Mutations in a helical minibinder modelled against the sulfur carrier protein CysO

The starting design was a 90-residue helical minibinder that lay with its second and third helices against CysO, a bacterial sulfur carrier protein. Every structure described here was computed, and every effect on binding was judged from a predicted interface rather than measured.

Target sequence: MNVTVSIPTILRPHTGGQKRVSASGDTLGAVISDLEANYSGISERLVDNGKLHRFVNIYVNDEDVRFSGGLDTEIADGDSVTILPAVAGG

Starting binder sequence: DNNHASSKGISRVKKLIAKLIKKLKGYFTDDMIETLEDKLEAVKTKQQLYDVAGFIKLLARKALSPSQAEILAFVKKQVSLIEKAIDKLQ

A model of the two together, with the target as the first chain:
Amino acid sequence: MNVTVSIPTILRPHTGGQKRVSASGDTLGAVISDLEANYSGISERLVDNGKLHRFVNIYVNDEDVRFSGGLDTEIADGDSVTILPAVAGG
Amino acid sequence: DNNHASSKGISRVKKLIAKLIKKLKGYFTDDMIETLEDKLEAVKTKQQLYDVAGFIKLLARKALSPSQAEILAFVKKQVSLIEKAIDKLQ
């Protein structure tokens, strides 16, 4: 499955400044692994010990993935993935 | 049909949403504002208007502290008015 991933400002050094990048995968976890293959170091900002990092929020089609299975959230072709820093923690 | 509202009607509601986003620049992070502006610009359908309006409300709940309850109430009211405007599109 192919998706567009929106990258927050703090992570753009990993993508060479790109605010949107393409990635592929059948689940959010697979999409993040694909991102890491192209943008070294980005996965450790998003995943901590097999689960989403507490410092980030991720939305698939504007829905918070913590309510849809986290990294196991299924990805459909053309889905929109949005990564934003978590605000409430700081 | 929810997805085939006239482009003039969609453009009018996009302007309402744009005004709300502008008022939120002092309360939402720059990444949130950029995300919302990009999503709004890409809107072509009635359903996408509902999606952006709902996402603004979701982000407000994450971005605003308990001490900003009147701003959250303002956002909820504006989103409700926008949703009513979307309901009227043909």

On the binder's second helix, D31 packed against target P8 and T9 and hydrogen-bonded to T9, including its backbone, while M32 rested on target V87. Binder E34 formed a salt bridge with target R12, and binder D38 with target K19 and R20. Binder K39 lay against target D62, paired with its charge and hydrogen-bonded to target T82. On the third helix, binder F55, L58, L59 and K62 gathered around target Y59, a strand residue. Binder F55 also touched target D62, and binder K62 formed a salt bridge with target D64. This design served as the first lead, and each step mutated the current lead and was compared with it.

Step 1 introduced K39->Y/L58->Y, replacing the binder lysine that engaged target D62 and T82 and a leucine that packed on target Y59. Predicted binding was greatly reduced, and the pair was dropped. The variant could not be placed on the target with confidence. Loss of the positive charge or crowding by the aromatic rings could have been responsible, but the two mutations were not separated.

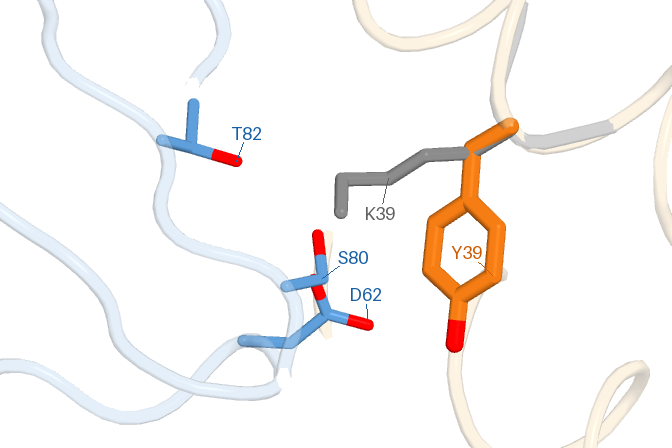
K39->Y is shown with the variant laid onto the earlier design's pose, the old side chain in gray, the new one in orange, and target D62, S80 and T82 in blue. Throughout, dashed lines are the polar contacts of just the one model drawn; the discussion ignores those that don't recur across predictions.

Step 2 made T35->V on the second helix, where the threonine only grazed target T82 and L84. The predicted effect was positive, and this variant became the current lead. The valine packed against target T82. Valine has nearly the shape of threonine but carries a methyl in place of the hydroxyl, so it probably made a better nonpolar contact with this strand without needing more room.

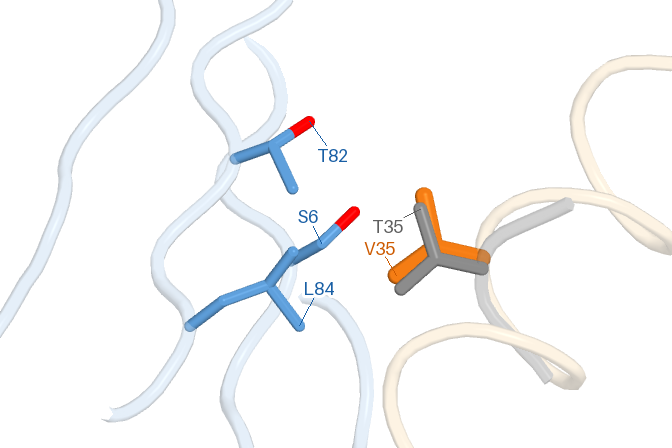
T35->V is shown with target S6, T82 and L84.

Step 3 tested K39->S. In the current lead, this binder lysine packed and formed a salt bridge with target D62, and its hydrogen bond now went to target S80. The variant was predicted to bind far more weakly and was set aside. The serine held no stable contact with the target, presumably because it was too short to reach and had no charge to offer the aspartate.

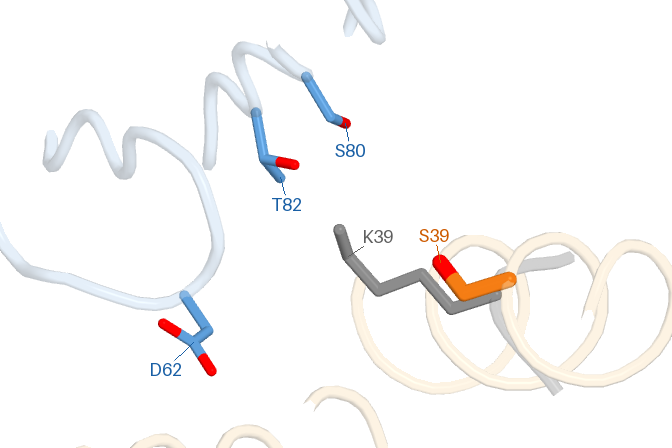
K39->S is shown with target D62, S80 and T82.

Step 4 combined E34->D/F55->L. Binder E34 had paired with target R12 and packed on target K19, while binder F55 lay on target Y59 and D62. The predicted effect was strongly negative, so neither was kept. The new aspartate formed salt bridges with target R12 and K19, and the leucine touched the same partners as the phenylalanine. Elsewhere, binder D38 lost its salt bridge to target K19, binder K39 gained a hydrogen bond to target T82, and binder L59 reached target L84. These contacts did not readily explain so large a drop, although the smaller side chains may have fitted less snugly.

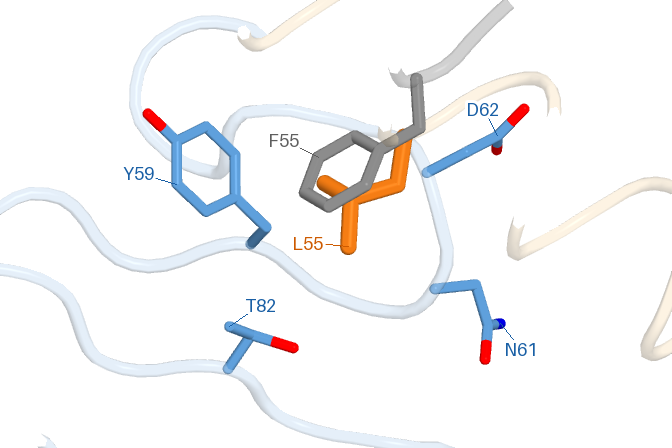
F55->L is shown with target Y59, N61, D62 and T82.

Step 5 made E34->K/P66->A, changing the binder glutamate beside target R12 and K19 and a loop proline that had no lasting target contact. Predicted binding fell sharply, and the lead stood. No reliable bound arrangement emerged. A lysine facing these basic residues would turn attraction into repulsion, which seemed the likelier cause, though a change in the loop could not be excluded.

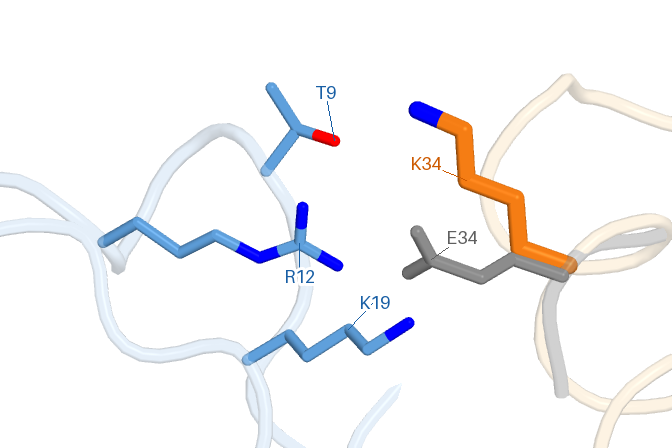
E34->K is shown with target T9, R12 and K19.

Step 6 introduced K39->T/L58->P at the binder residues that contacted target D62 and S80, and target Y59, respectively. This variant was predicted to bind much more weakly and was discarded. Its position on the target was uncertain. Threonine lacks the reach and charge of lysine, and proline within a helix disrupts backbone hydrogen bonding, so either could have done the damage.

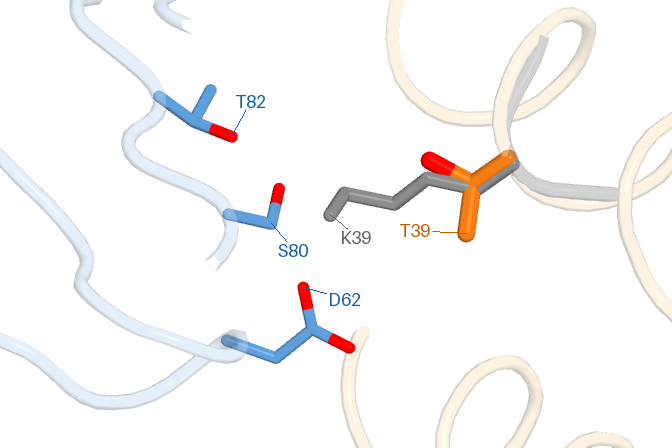
K39->T is shown with target D62, S80 and T82, with the variant laid onto the earlier design's pose.

Step 7 tried F55->W/L58->K. Both original residues packed on target Y59, and the phenylalanine also touched target D62. The predicted effect was large and negative, and the lead was retained. The tryptophan kept those partners and added target T82, but the lysine left target Y59 for a salt bridge with target E63, and binder K39 lost its hydrogen bond to target S80. The new contacts may have been poor compensation for lost nonpolar cover on the tyrosine, or the larger ring may have disturbed its neighbours.

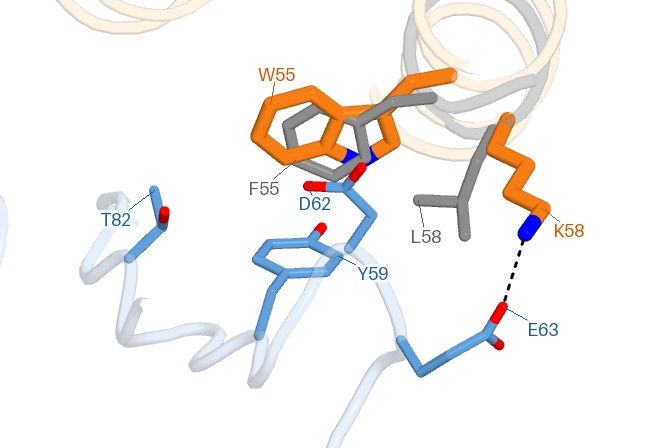
F55->W/L58->K is shown with target Y59, D62, E63 and T82.

Step 8 made K39->R, again at the binder lysine that lay against target D62 and reached target S80. Predicted binding was reduced, and the arginine was not adopted. It preserved the salt bridge to target D62 but neither the packing nor the hydrogen bond. Since the loss was smaller than with serine, positive charge probably supplied part of what this position needed, with the slimmer lysine fitting better than a broad guanidinium group.

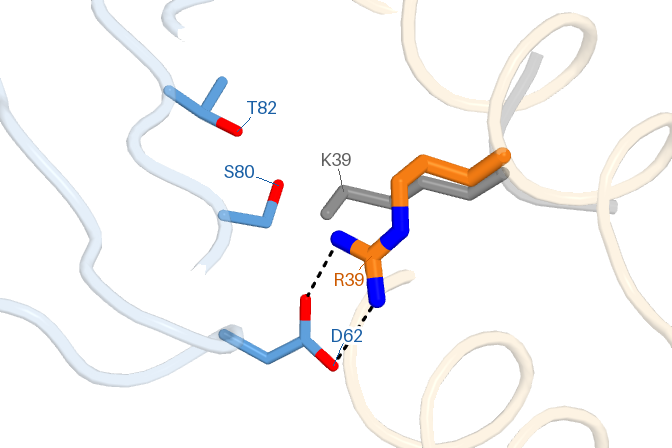
K39->R is shown with target D62, S80 and T82.

Step 9 tested D51->L on the third helix, where the binder aspartate made only glancing contact with target D62. Predicted binding was essentially unchanged, and the lead stayed as it was. The leucine likewise only brushed target D62. Removing a negative charge near the target aspartate apparently achieved little by itself.

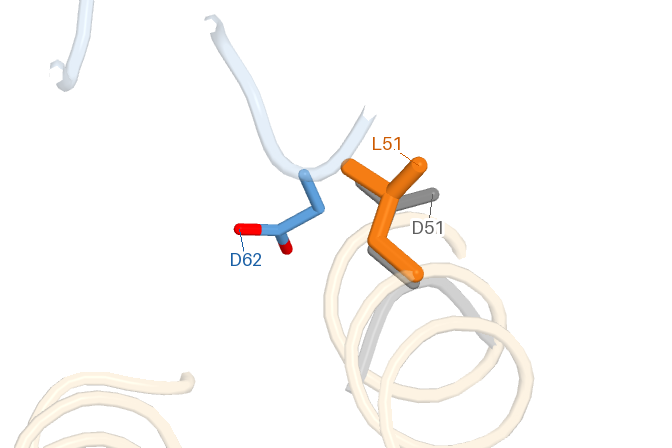
D51->L is shown with target D62.

Step 10 combined K8->A/D51->R, changing a lysine on the binder's first helix that had no persistent target contact and the same aspartate near target D62. The variant was predicted to bind more tightly, and both mutations joined T35->V in the current lead. The alanine made no stable contact. The arginine formed a salt bridge with target D62, packed on target N61 and hydrogen-bonded to its backbone. A long, positive side chain suited to this acidic loop was the plausible source of the gain, although neither mutation was tested alone.

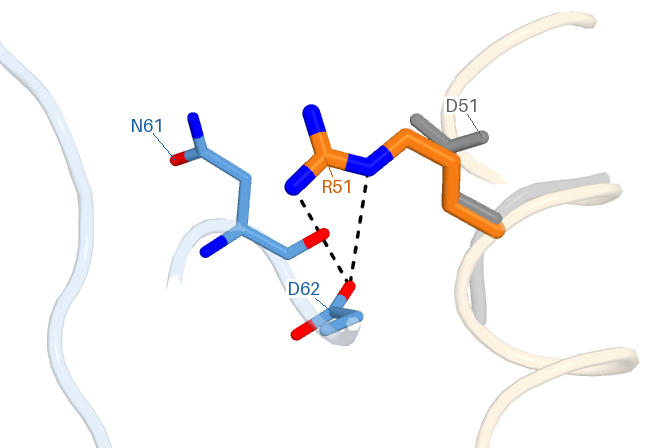
D51->R is shown with target N61 and D62.

Step 11 introduced S7->P/G26->P in the binder's first helix and a loop, at residues that did not engage the target. The predicted effect was neutral, and the pair was not carried forward. Neither proline made a lasting contact, and any restriction of the backbone seemed to matter little to the interface.

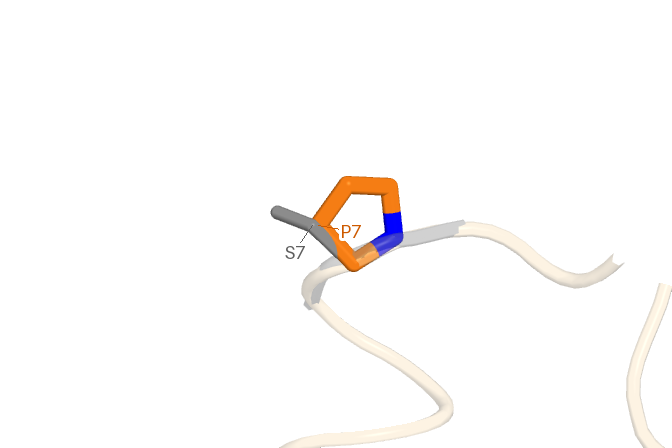
S7->P is shown, with no target residue close enough to be drawn.

Step 12 made Q48->S at a third-helix position with no consistent target contact. Predicted binding stayed about the same, so the glutamine remained. The serine also found no partner, suggesting that this position lay outside the binding surface.

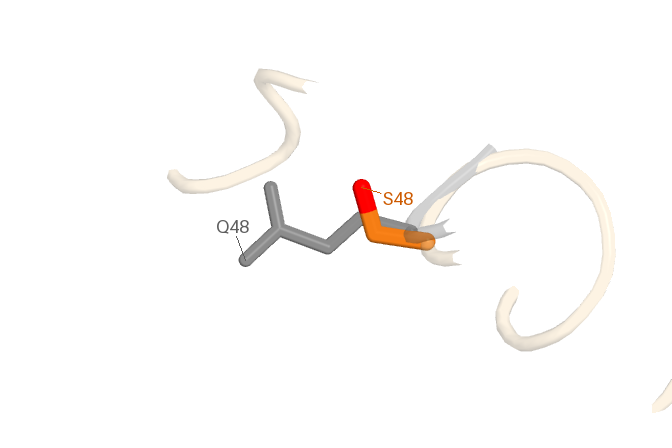
Q48->S is shown, with no target residue near enough to appear.

Step 13 tested R51->T/A63->M. The binder arginine had engaged target N61 and D62, while the alanine scarcely reached target V87. The predicted effect was negative, and the current lead was kept. The methionine packed on target V87, and the threonine touched target D62 but had neither the salt bridge nor the contacts with target N61. This fitted a useful role for the arginine, though the methionine might also have contributed to the loss.

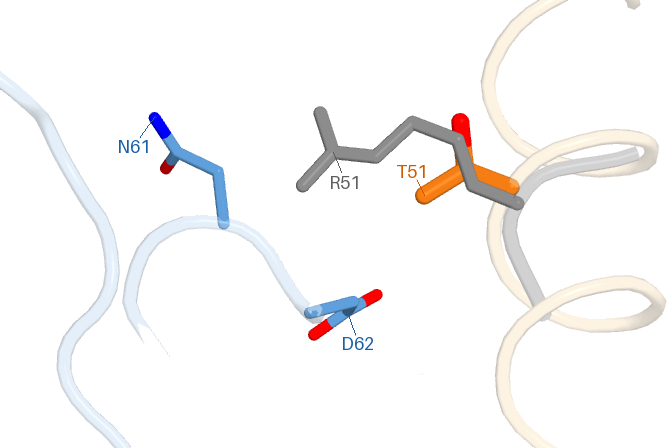
R51->T is shown with target N61 and D62.

Step 14 combined K57->L/E70->K on the binder's third and fourth helices, where neither residue held a target contact. No appreciable change in binding was predicted, and neither mutation was retained. The replacements also stayed clear of the target, which probably explained why their altered charges mattered so little.

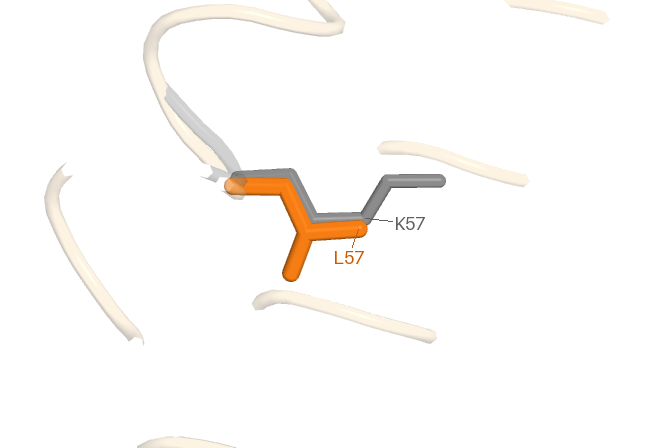
K57->L is shown, with no target residue within drawing range.

Step 15 made D31->E/L59->Y. Binder D31 had packed on target P8 and T9 and hydrogen-bonded to T9, and binder L59 had packed on target Y59. Predicted binding was greatly reduced, and the variant was rejected. It had no dependable placement on the target. The extra methylene of glutamate could have misaligned the hydrogen bonds, or the new tyrosine could have crowded the target's ring.

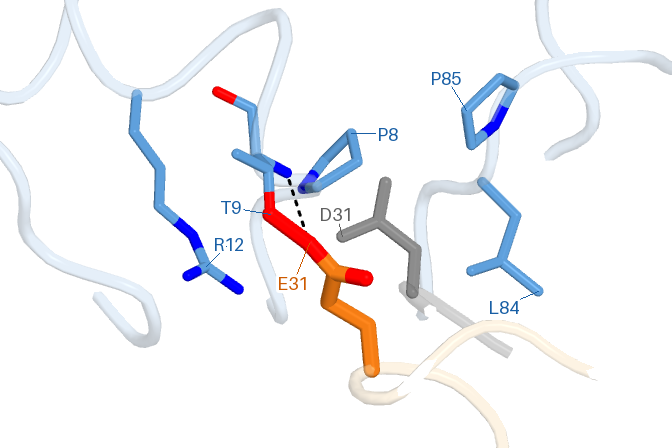
D31->E is shown with target P8, T9, R12, L84 and P85.

Step 16 tried S11->N on the binder's first helix, at a serine with no regular target partner. The variant was predicted to bind about as well as the lead and was not taken up. The asparagine gained no contact, as expected for a polar exchange away from the interface.

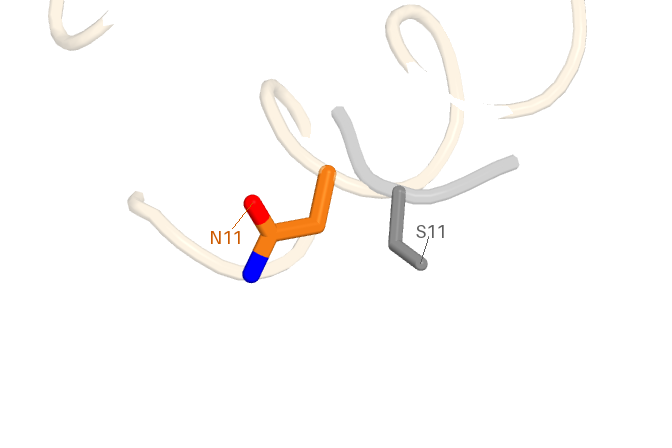
S11->N is shown, with no target residue close enough to be drawn.

Step 17 tested E70->K alone, replacing the fourth-helix glutamate that did not engage the target. The predicted effect was negligible, and the lead was unaltered. The lysine formed no stable contact, and the result suggested that the two mutations of step 14 had not simply cancelled each other.

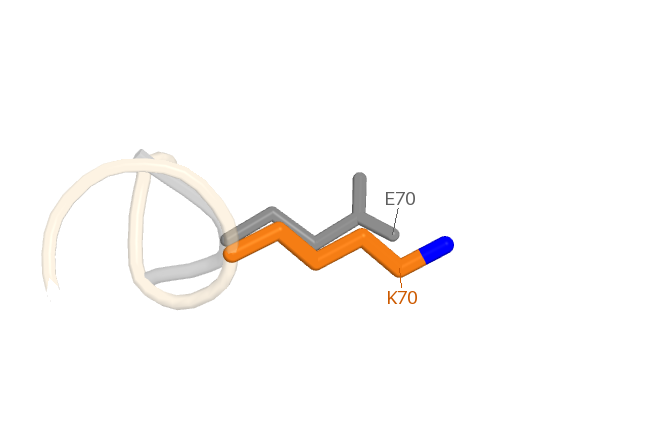
E70->K is shown, with no target residue near enough to appear.

Step 18 made L89->A near the binder's C terminus, where the leucine had no sustained target contact. Predicted binding was much the same, and the leucine was kept. The alanine was equally uninvolved, so side-chain size here appeared unimportant to the interface.

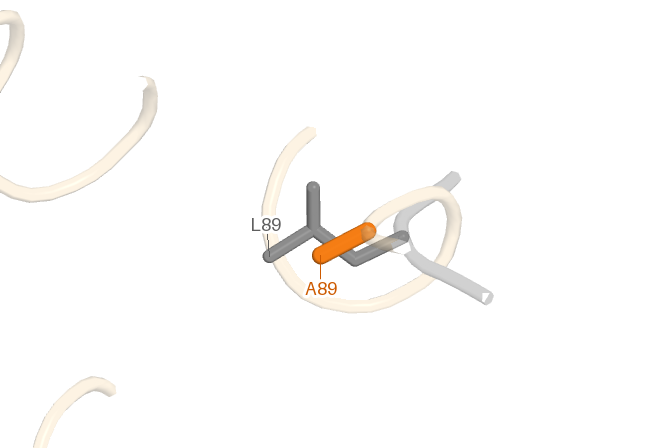
L89->A is shown, with no target residue within drawing range.

Step 19 introduced Y50->R at a third-helix tyrosine that made no steady contact with the target. Predicted binding was unchanged, and the mutation was left out. Although it sat next to binder R51, the new arginine found no target partner, probably because adjacent residues in a helix point in different directions.

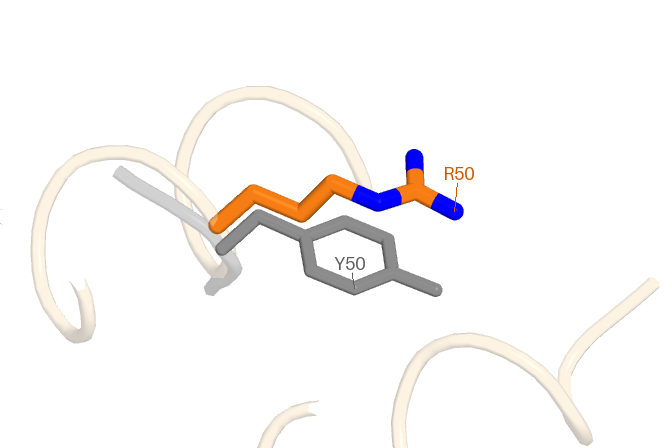
Y50->R is shown, with no target residue close enough to be drawn.

The best design overall was the lead from step 10, carrying K8->A/T35->V/D51->R. It was predicted to bind far more tightly than the starting design, and its interface was modelled with confidence. Most of the original contacts persisted, although binder M32 now packed on target L84, and binder K39 held target D62 without a hydrogen bond to target S80 or T82.

Final binder sequence: DNNHASSAGISRVKKLIAKLIKKLKGYFTDDMIEVLEDKLEAVKTKQQLYRVAGFIKLLARKALSPSQAEILAFVKKQVSLIEKAIDKLQ

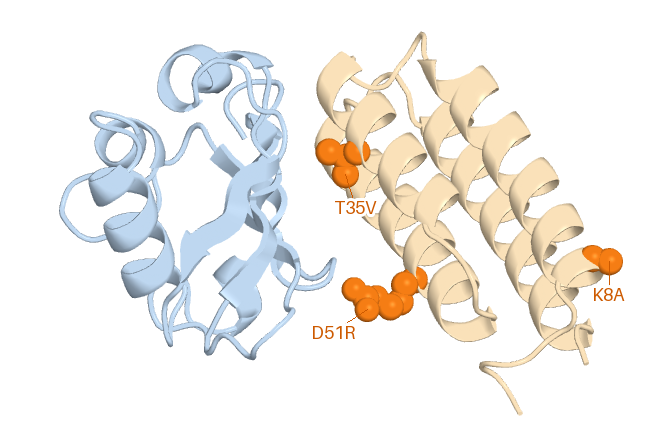
The whole final complex is shown with the target in pale blue, the binder in pale orange, and the side chains that differ from the start as orange spheres.

Taken together, the predictions favored a binder that matched the target's separate charged patches and covered the strands between them. Target D62 was best served by long, positive side chains, with lysine at binder position 39 and arginine at 51, the latter also reaching the backbone of target N61. Binder K62 complemented target D64. The basic patch of target R12, K19 and R20 was met by binder E34 and D38, while the short carboxylate of binder D31 hydrogen-bonded to target T9. The favored nonpolar contacts were a compact valine at binder position 35 against target T82, and binder F55, L58 and L59 around target Y59.

The predictions argued most directly against shortening binder K39 or exchanging it for arginine. With the caution due to paired mutations, they also argued against placing positive charge at binder position 34, lengthening D31, shortening E34 or R51, resizing F55, or putting bulky, charged or helix-breaking residues in place of the leucines around target Y59. Mutations confined to positions away from the interface offered no predicted gain.